# Redesigning an antibody Fv against a Pseudomonas response regulator

Target: MDQPTNAPSTLPRALVVEDEDIVRELVALVLEDLGVETVITKSADEGLAEFEKDPGAWDLVVTDVMTPGRRNGHDLAWAVAQARPELKIIVLSGYPRNPAKRYPDTATYLVKPWSIPQLQRLVNTAVRRSSGDRSVFPEGAGRFE

Starting Fv: VH: DVQLQESGPGLVKPSQSLSLTCSVTGYSIFDRYRWNWIRQFPGNKLEWMGYIGKGGKTSYNPSLKNRVSITRDTSKNQFFLKLNSVTAEDTARYYCTRSRIGNAYWGQGTLVTVSA VL: DIVMTQSQKFMSTSVGDRVSITCKASQNIMMLVAWYQQKPGQSPKLLIYSATQRYTGVPDRFTGSGSGTDFTLTINNMKSEDLADYFCQQFSLLSSTFGAGTKLELK

Here is the predicted structure of the unmutated complex.
């Protein structure tokens, strides 16, 4: 039996949209390691619904492009950018960006295959704001051994 | 600095439960990392049994799910293995470990023999 | 259930050789692999985590490569102290499995 937590969270909070089990669990592990609390959904439709419940609650959005349902990760990224123009978005994509299309300025596209260090660097940038603010990360953050 | 040490009975009779303790020094088990039990059979085969992690959440090897439980006492900085209904096939060296995507810290392991 | 296959149980090698030990996953596991060295009477020691990341203190002659389903641990300039058993391990957040091991022996 685990102990309940006594303190409200002061950690950064991320919305994660990923339907593939292993990728979803890996993204969650990276975020948890960096002291980022997560809310996980399995489609961009669910992600948008969760975002819209409280658009101010988020410090980061991580979404795959291809998800079930009507909307994809590009659609979600645009909706988030319109509602929260300062909020950083990481988009996990199977393809490089199409130069003929527009993308939100706050979205960084991480093209597959990607590595744990690549995602770590993007998350650190997205939630840190300024370099070296170690007070927002747990002891030992960034080490996966 | 971080050290894990297994303790418990070295001999268990068939059909009984195996109970082991992992005592951790140099790091709190409360909120970070996964705290695993891994066993090594005669012949050197390794088997991950399960872990306990943040919030006391557990995950178990499906081949052992009905027999294994892992618990913890954060005030003593210890976590525990219970394996029910043991047979001679459960004879192994039992390790506790700390991990993320890699088990960097291992105890010495404790040999448990299941014999009548 | 994800099976990790180390197809060679034994490998004969000589000091100075480049040795490659392989591990194949039964499905795509991205980079979620660790490699271990184990000498008689000792606990396994972590060499490589996340398929390619060398653990602290591990000599740089040990390298890990691969992603997806095919993974390799390479020892460049093999030394006598590298004679050991080598295991791969896959990590999913729900379960984990080890390969059966590869034993390095002198020719």
């Amino acid at each position: 039996m685990d102990q309940p937590t006594n303190a409200p969270s002061t950690l950064p909070r991320a919305l994660v949209v990923e339907d593939e089990d292993i990728v979803r669990e890996l993204v969650a592990l990276v975020l948890e390691d960096l002291g980022v609390e997560t809310v996980i959904t399995k489609s961009a439709d669910e992600g948008l619904a969760e975002f819209e419940k409280d658009p101010g609650a988020w410090d980061l959005v991580v979404t795959d492009v291809m998800t079930p349902g009507r909307r994809n990760g590009h659609d979600l990224a645009w909706a988030v950018a319109q509602a929260r123009p300062e909020l950083k978005i990481i988009v996990l994509s199977g393809y490089p960006r199409n130069p003929a299309k527009r993308y939100p300025d706050t979205a960084t596209y991480l093209v597959k295959p990607w590595s744990i260090p690549q995602l770590q660097r993007l998350v650190n940038t997205a939630v840190r704001r300024s370099s070296g603010d170690r007070s927002v990360f747990p002891e030992g953050a960034g080490r996966f051994e | 600095d971080v050290q894990l040490q297994e303790s418990g009975p070295g001999l268990v009779k068939p059909s009984q439960s195996l109970s082991l303790t992992c005592s951790v020094t140099g790091y709190s088990i409360f909120d970070r990392y996964r705290w695993n039990w891994i066993r090594q059979f005669p012949g050197n085969k390794l088997e991950w049994m399960g872990y306990i992690g943040k919030g006391g959440k557990t995950s178990y090897n499906p081949s052992l799910k009905n027999r294994v439980s892992i618990t913890r006492d954060t005030s003593k900085n210890q976590f525990f293995l219970k394996l029910n209904s043991v047979t001679a096939e459960d004879t192994a060296r039992y390790y506790c470990t700390r991990s993320r995507i890699g088990n960097a810290y291992w105890g010495q392991g404790t040999l448990v023999t299941v014999s009548a | 259930d994800i099976v990790m296959t180390q197809s060679q149980k034994f490998m004969s090698t000589s000091v100075g050789d480049r040795v490659s030990i392989t591990c194949k996953a039964s499905q795509n596991i991205m980079m979620l692999v660790a490699w271990y060295q184990q000498k008689p009477g000792q606990s396994p020691k972590l060499l490589i985590y996340s398929a390619t990341q060398r653990y602290t203190g591990v000599p740089d002659r040990f390298t890990g490569s691969g992603s997806g389903t095919d993974f390799t641990l390479t020892i460049n300039n093999m030394k006598s102290e590298d004679l050991a058993d080598y295991f791969c391990q896959q990590f999913s957040l729900l379960s984990s499995t080890f390969g059966a091991g590869t034993k390095l022996e002198l020719k």

The target came from an unclassified Pseudomonas response regulator with CheY-like receiver, AAA-type ATPase and DNA-binding domains, and may represent just one domain. Numbering runs sequentially along each chain, not by an antibody scheme. Every structure here, and every verdict on binding, was computed rather than measured.

The site centred on a target helix bearing hydrophobic I22, V23, L26 and L29 and acidic E25, E32 and D33. Light-chain CDR-L1 covered the hydrophobic end and neighbouring target W114 and I116. Heavy-chain R32 and R100 formed salt bridges with target D33, and both chains met the target's C-terminal residues.

## 1. Heavy-chain K54R, light-chain L94Y

Against the starting design, this mutant lost on predicted affinity. Heavy-chain K54 in CDR-H2 had only grazed target E32, and light-chain L94 in CDR-L3 had only grazed target E25. Both replacements were bulkier, but the mutant could not be placed reliably, so the contacts offered no explanation.

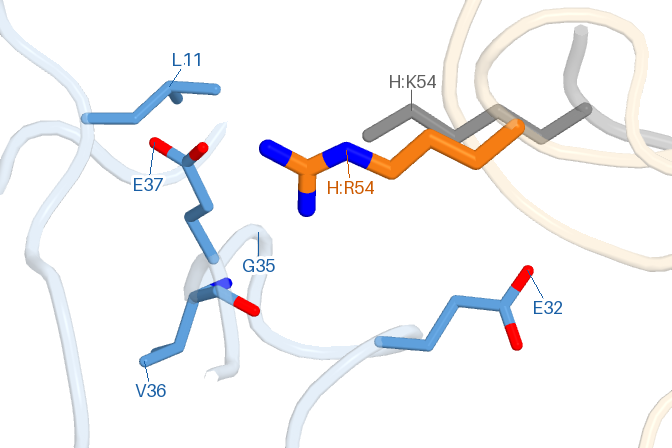
Heavy-chain K54R near target E32, G35 and E37, with the old side chain gray, the new one orange and target residues blue. Dashes in these pictures mark polar contacts in a single prediction; only those that persist from model to model count as bonds in the text.

## 2. Heavy-chain G53R and K54R, light-chain M31D

In this binder, the three changes reduced predicted binding. Heavy-chain G53 had made no lasting contact, whereas light-chain M31 in CDR-L1 had rested against target L26, W114 and I116. Trading that methionine for a charge may have cost hydrophobic contact, though no dependable pose emerged to show it.

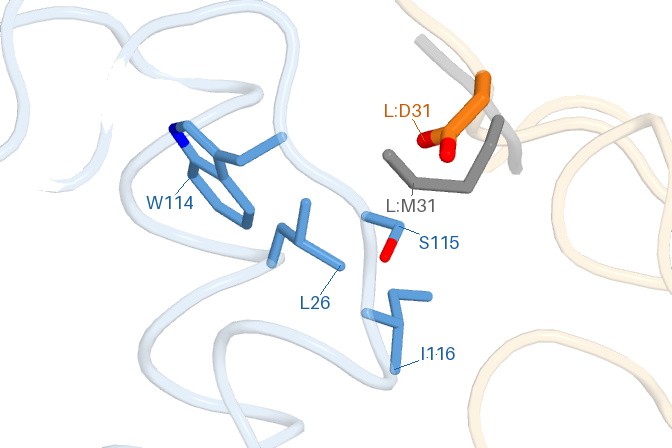
Light-chain M31D beside target L26, W114, S115 and I116.

## 3. Heavy-chain K54R, light-chain M31D

This pair appeared detrimental to predicted binding, again with an uncertain pose. Heavy-chain G53R was therefore not needed for a loss: the remaining changes, beside target E32 and the hydrophobic patch, were enough.

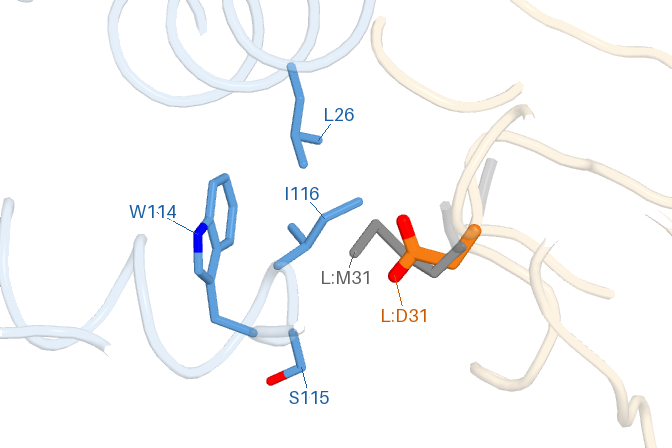
Light-chain M31D with target L26, W114 and I116.

## 4. Heavy-chain K54R, light-chain M31D and L32A

With these changes, predicted binding was up on the starting design, and all three were carried forward. The binder shifted. Light-chain position 32 moved from target I22 to L26, while light-chain D31 lay against target S115 and I116 and hydrogen-bonded to the I116 backbone. Heavy-chain R54 only skirted target L11, G35 and E37.

Heavy-chain R34 gained a salt bridge to target E32, and light-chain S50 and F91 reached target P117 and L29, respectively. Heavy-chain R32 lost its bonds to target D33 and E139.

Only L32A separated this mutant from the previous one, so it made the difference in this background. The smaller side chain probably let CDR-L1 settle where the aspartate could find a backbone partner.

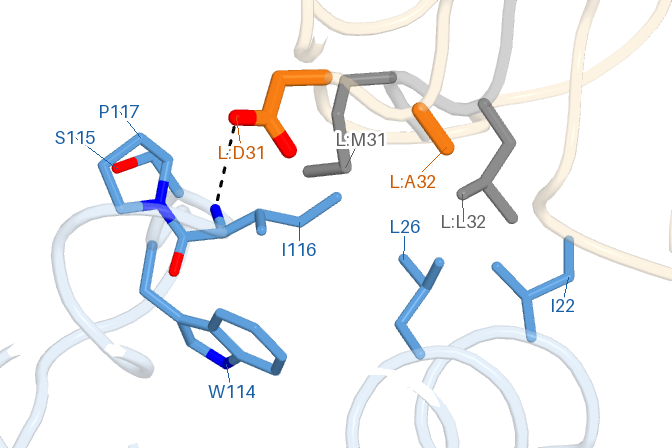
Light-chain M31D and L32A near target I22, L26, S115 and I116.

## 5. Heavy-chain R34K, light-chain N28A and I29T

The affinity predicted for this mutant trailed far behind that of the best design so far. Light-chain N28 and I29 had merely brushed target I22 and L26, but heavy-chain R34 had paired with target E32. Lysine keeps the charge with less reach and fewer hydrogen-bond donors, which may have mattered; without a reliable pose, the cause stayed open.

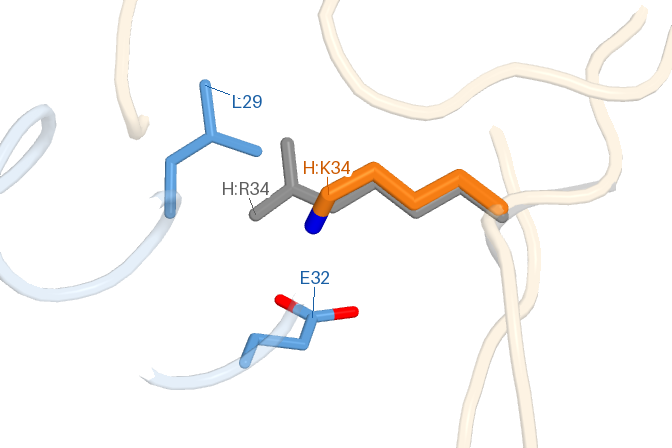
Heavy-chain R34K near target L29 and E32, with the mutant overlaid on the earlier pose.

## 6. Light-chain A32I and Y49H

Once these changes were made, the binder was predicted to grip far more loosely, and its position became uncertain. Light-chain A32 had sat against target L26, and framework Y49 against target F144. Restoring bulk at position 32 plausibly undid the fit that alanine allowed, although Y49H could also have contributed.

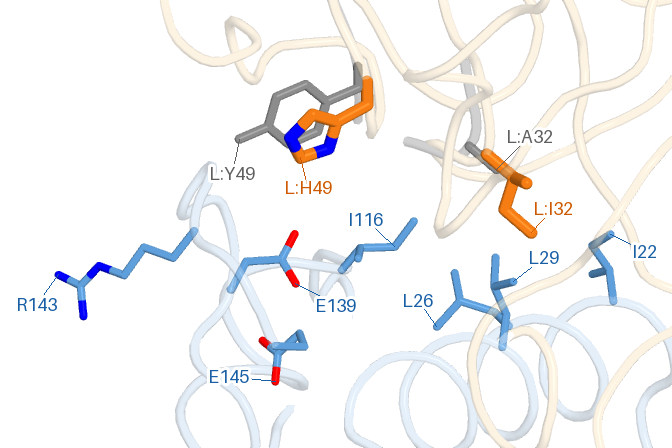
Light-chain A32I and Y49H near target L26, L29, R143 and E145.

## 7. Light-chain Y55H and L94Y

Against the best design so far, this mutant won on predicted affinity, and both changes were kept. In CDR-L2, light-chain Y55 had contacted target F144, whereas H55 met E145. Light-chain L94 had lacked a steady partner, but Y94 lay against target E25, perhaps helped by its longer reach.

As the pose shifted, heavy-chain R54 and K57 replaced R34 in salt bridges to target E32, and light-chain L93 left target D21 and I22. Neither change could be credited alone. L94Y had also been in the first, losing mutant, so its surroundings probably mattered.

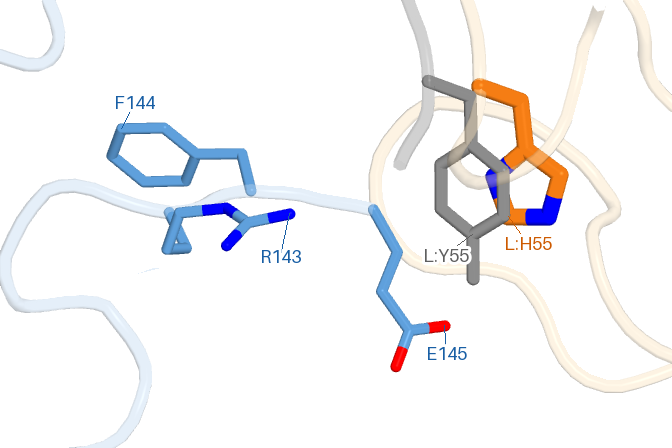
Light-chain Y55H beside target R143, F144 and E145.

## 8. Heavy-chain D31S and N103S

In this binder, the two serines boosted predicted binding and were carried forward. Neither made much contact: heavy-chain position 31 went from grazing target F137 to grazing G142, and position 103 in CDR-H3 had no steady partner before or after.

The binder moved again, bringing heavy-chain Y27 against target G142 and R143, and heavy-chain R32 against target G35. Heavy-chain R100 lost its salt bridge to target D33. Removing a negative charge near an acidic target may have helped, but the benefit seemed indirect.

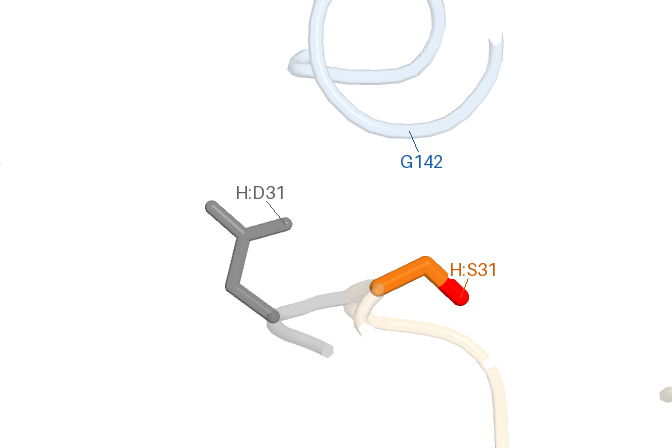
Heavy-chain D31S near target G142.

## 9. Heavy-chain S28N and I101R

These changes appeared severely detrimental to predicted binding, leaving no trustworthy pose. Heavy-chain S28 had shared a backbone hydrogen bond with target G142. Heavy-chain I101 in CDR-H3 had nestled among target L29, V30, D33 and I116, its backbone bonding to D33. A long, charged arginine would probably fit that largely hydrophobic pocket poorly, despite the nearby acid.

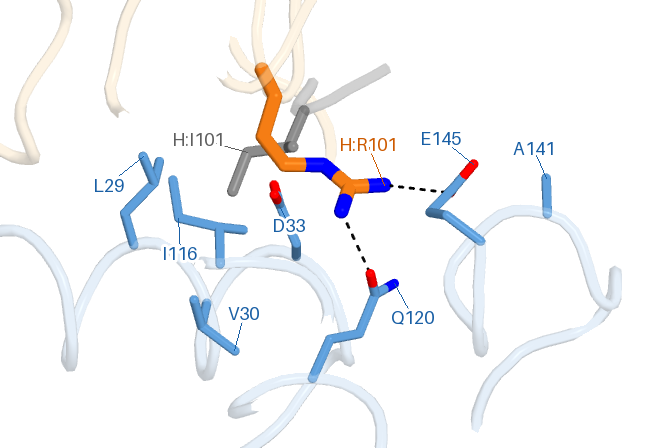
Heavy-chain I101R among target L29, V30, D33 and I116.

## 10. Heavy-chain S31L, light-chain S50D

With this pair, predicted binding was sharply down on the best design so far. Heavy-chain S31 had scarcely reached target G142, while light-chain S50 in CDR-L2 had lain against target I116 and P117. Burying a carboxylate there could be costly, but the pose was unresolved and the leucine might share the blame.

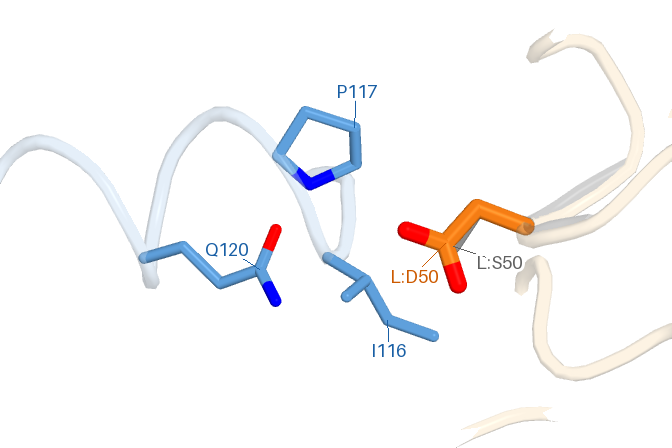
Light-chain S50D near target I116, P117 and Q120, with the mutant overlaid on the earlier pose.

## 11. Heavy-chain S28T and F30S

The predicted affinity of this mutant roughly equalled that of the best design so far, which was retained. Heavy-chain position 28 lost its backbone bond to target G142, position 30 lost a glancing contact there, and heavy-chain Y27 let go of target G142 and R143. This edge of CDR-H1 apparently contributed little.

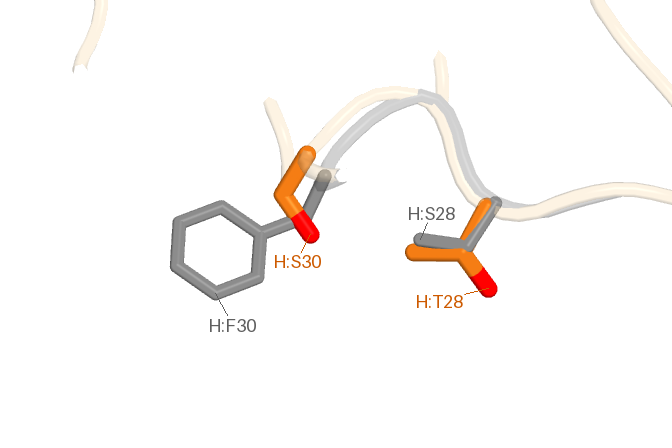
Heavy-chain S28T and F30S, with the old binder overlaid on the new pose and no target residue close enough to draw.

## 12. Light-chain D31S and L93F

Once these changes were made, the binder was expected to hold the target much more loosely. Light-chain S31 kept the hydrogen bond to the target I116 backbone but lost the aspartate's close fit against S115 and I116. Light-chain L93 had spanned target A28, L29 and E32, whereas F93 met E25 and A28.

The pose shifted, and although heavy-chain R34 regained target E32, heavy-chain Y27 and R32 lost contacts. Poorer packing at either changed position could explain the drop.

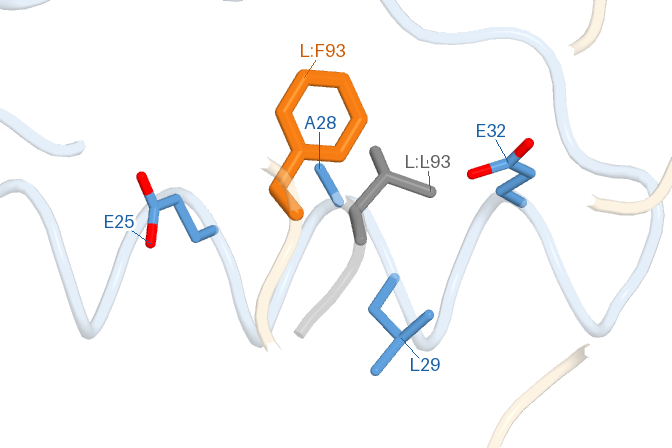
Light-chain L93F beside target E25, A28, L29 and E32.

## 13. Heavy-chain S28N and I101T, light-chain D31S

Against the best design so far, this mutant lost heavily on predicted affinity and could not be placed with confidence. Threonine is branched like isoleucine but smaller and polar, so it may have underfilled the pocket by target L29, V30 and I116. Both accompanying changes had appeared in earlier large losses, however, so I101T could not be singled out.

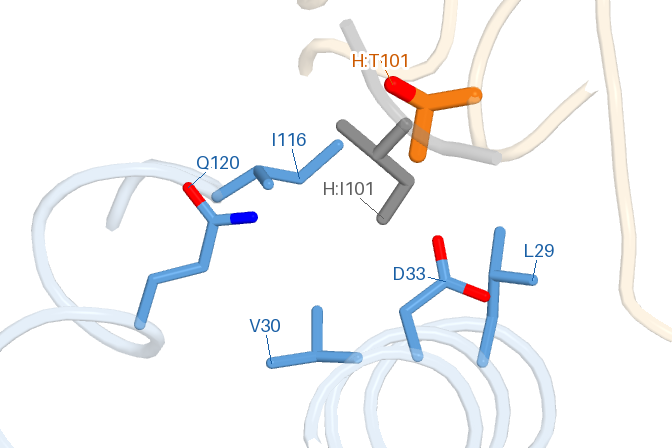
Heavy-chain I101T near target L29, V30, D33 and I116, with the mutant overlaid on the earlier pose.

## 14. Heavy-chain Y27H and S28Y

In this binder, the pair did not appreciably alter predicted binding and was not kept. Heavy-chain H27 retained target G142 but lost R143. Heavy-chain Y28 preserved the backbone bond to target G142 and spread over R143 and F144. That even tyrosine was tolerated at position 28 suggested that I101 mattered more than S28 in the earlier losses.

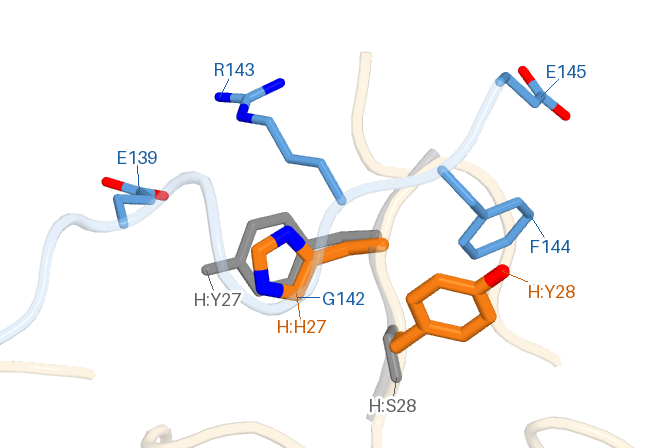
Heavy-chain Y27H and S28Y beside target G142, R143 and F144.

## 15. Heavy-chain Y27E and S28L, light-chain N28R

These changes appeared inconsequential for predicted binding and were left behind. Heavy-chain E27 and L28 gave up the contacts with target G142 and R143, while light-chain R28 skimmed target I22 just as asparagine had. All three positions seemed peripheral.

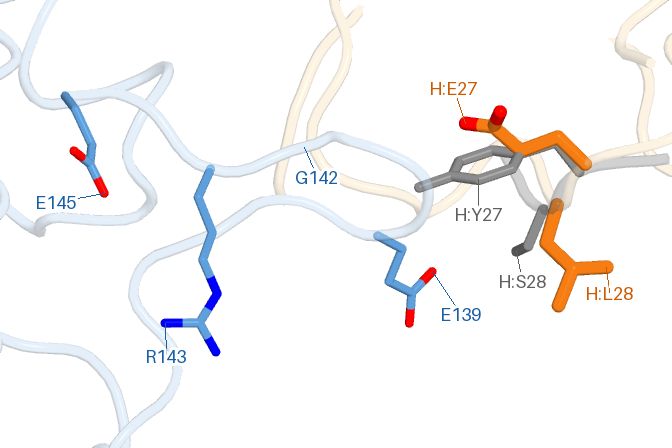
Heavy-chain Y27E and S28L near target E139, G142 and R143.

## 16. Heavy-chain R54E, light-chain S50V

With this pair, predicted binding was far down on the best design so far. Heavy-chain R54 had formed a salt bridge with target E32, which the like-charged E54 hardly approached. Light-chain V50 still contacted target I116 and P117. The binder shifted, heavy-chain R34 took up target E32, and heavy-chain I101 lost target V30. Charge repulsion was a likely cause, though valine's extra bulk may have contributed.

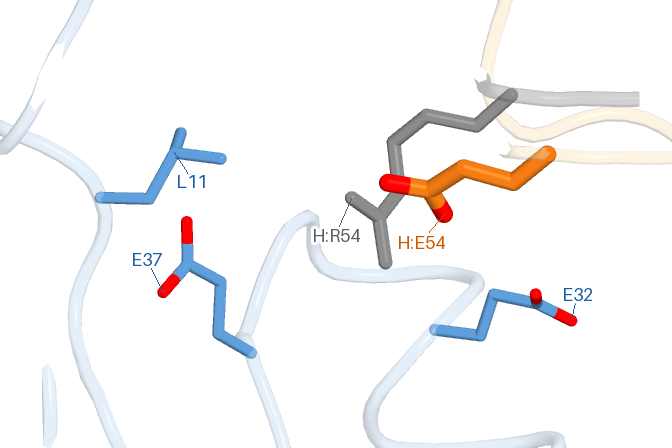
Heavy-chain R54E near target L11, E32 and E37.

## What the target wants

The best design overall was mutant 8, predicted to bind far better than the start and with a confidently modelled interface. It carried heavy-chain D31S, K54R and N103S, and light-chain M31D, L32A, Y55H and L94Y.

Final Fv: VH: DVQLQESGPGLVKPSQSLSLTCSVTGYSIFSRYRWNWIRQFPGNKLEWMGYIGRGGKTSYNPSLKNRVSITRDTSKNQFFLKLNSVTAEDTARYYCTRSRIGSAYWGQGTLVTVSA VL: DIVMTQSQKFMSTSVGDRVSITCKASQNIMDAVAWYQQKPGQSPKLLIYSATQRHTGVPDRFTGSGSGTDFTLTINNMKSEDLADYFCQQFSLYSSTFGAGTKLELK

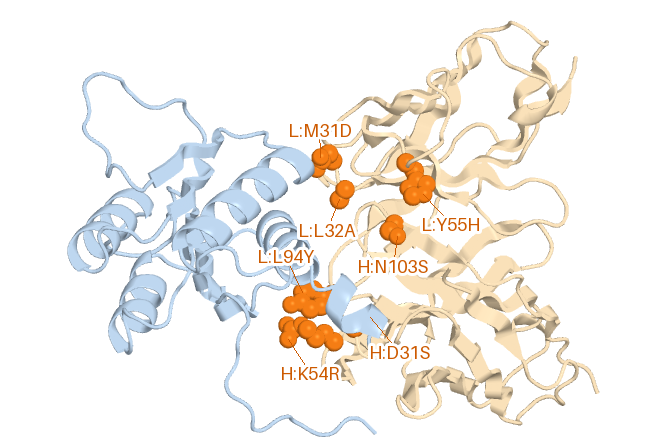
The final complex, with the target pale blue, the binder pale orange and side chains that differ from the start as orange spheres.

The predictions favored hydrophobic cover for the target helix around L26, L29 and V30 and for neighbouring W114 and I116, supplied by heavy-chain I101 and light-chain M30, F91 and L93. They favored positive charge opposite the helix's acids, with heavy-chain R54 meeting target E32 and heavy-chain R34 meeting target D33. On the light chain, they favored a small residue at 32, together with D31 against the target I116 backbone, serine at 50 beside target P117, and Y94 over target E25.

Since changes came in groups, the warnings are inferences. The predictions argued against bulk at light-chain 32 or 93, charged or polar residues at heavy-chain 101, acid at heavy-chain 54, and replacing light-chain S50 with aspartate or valine. Contacts between heavy-chain 27–28 and the target's C-terminal residues came and went with little predicted effect.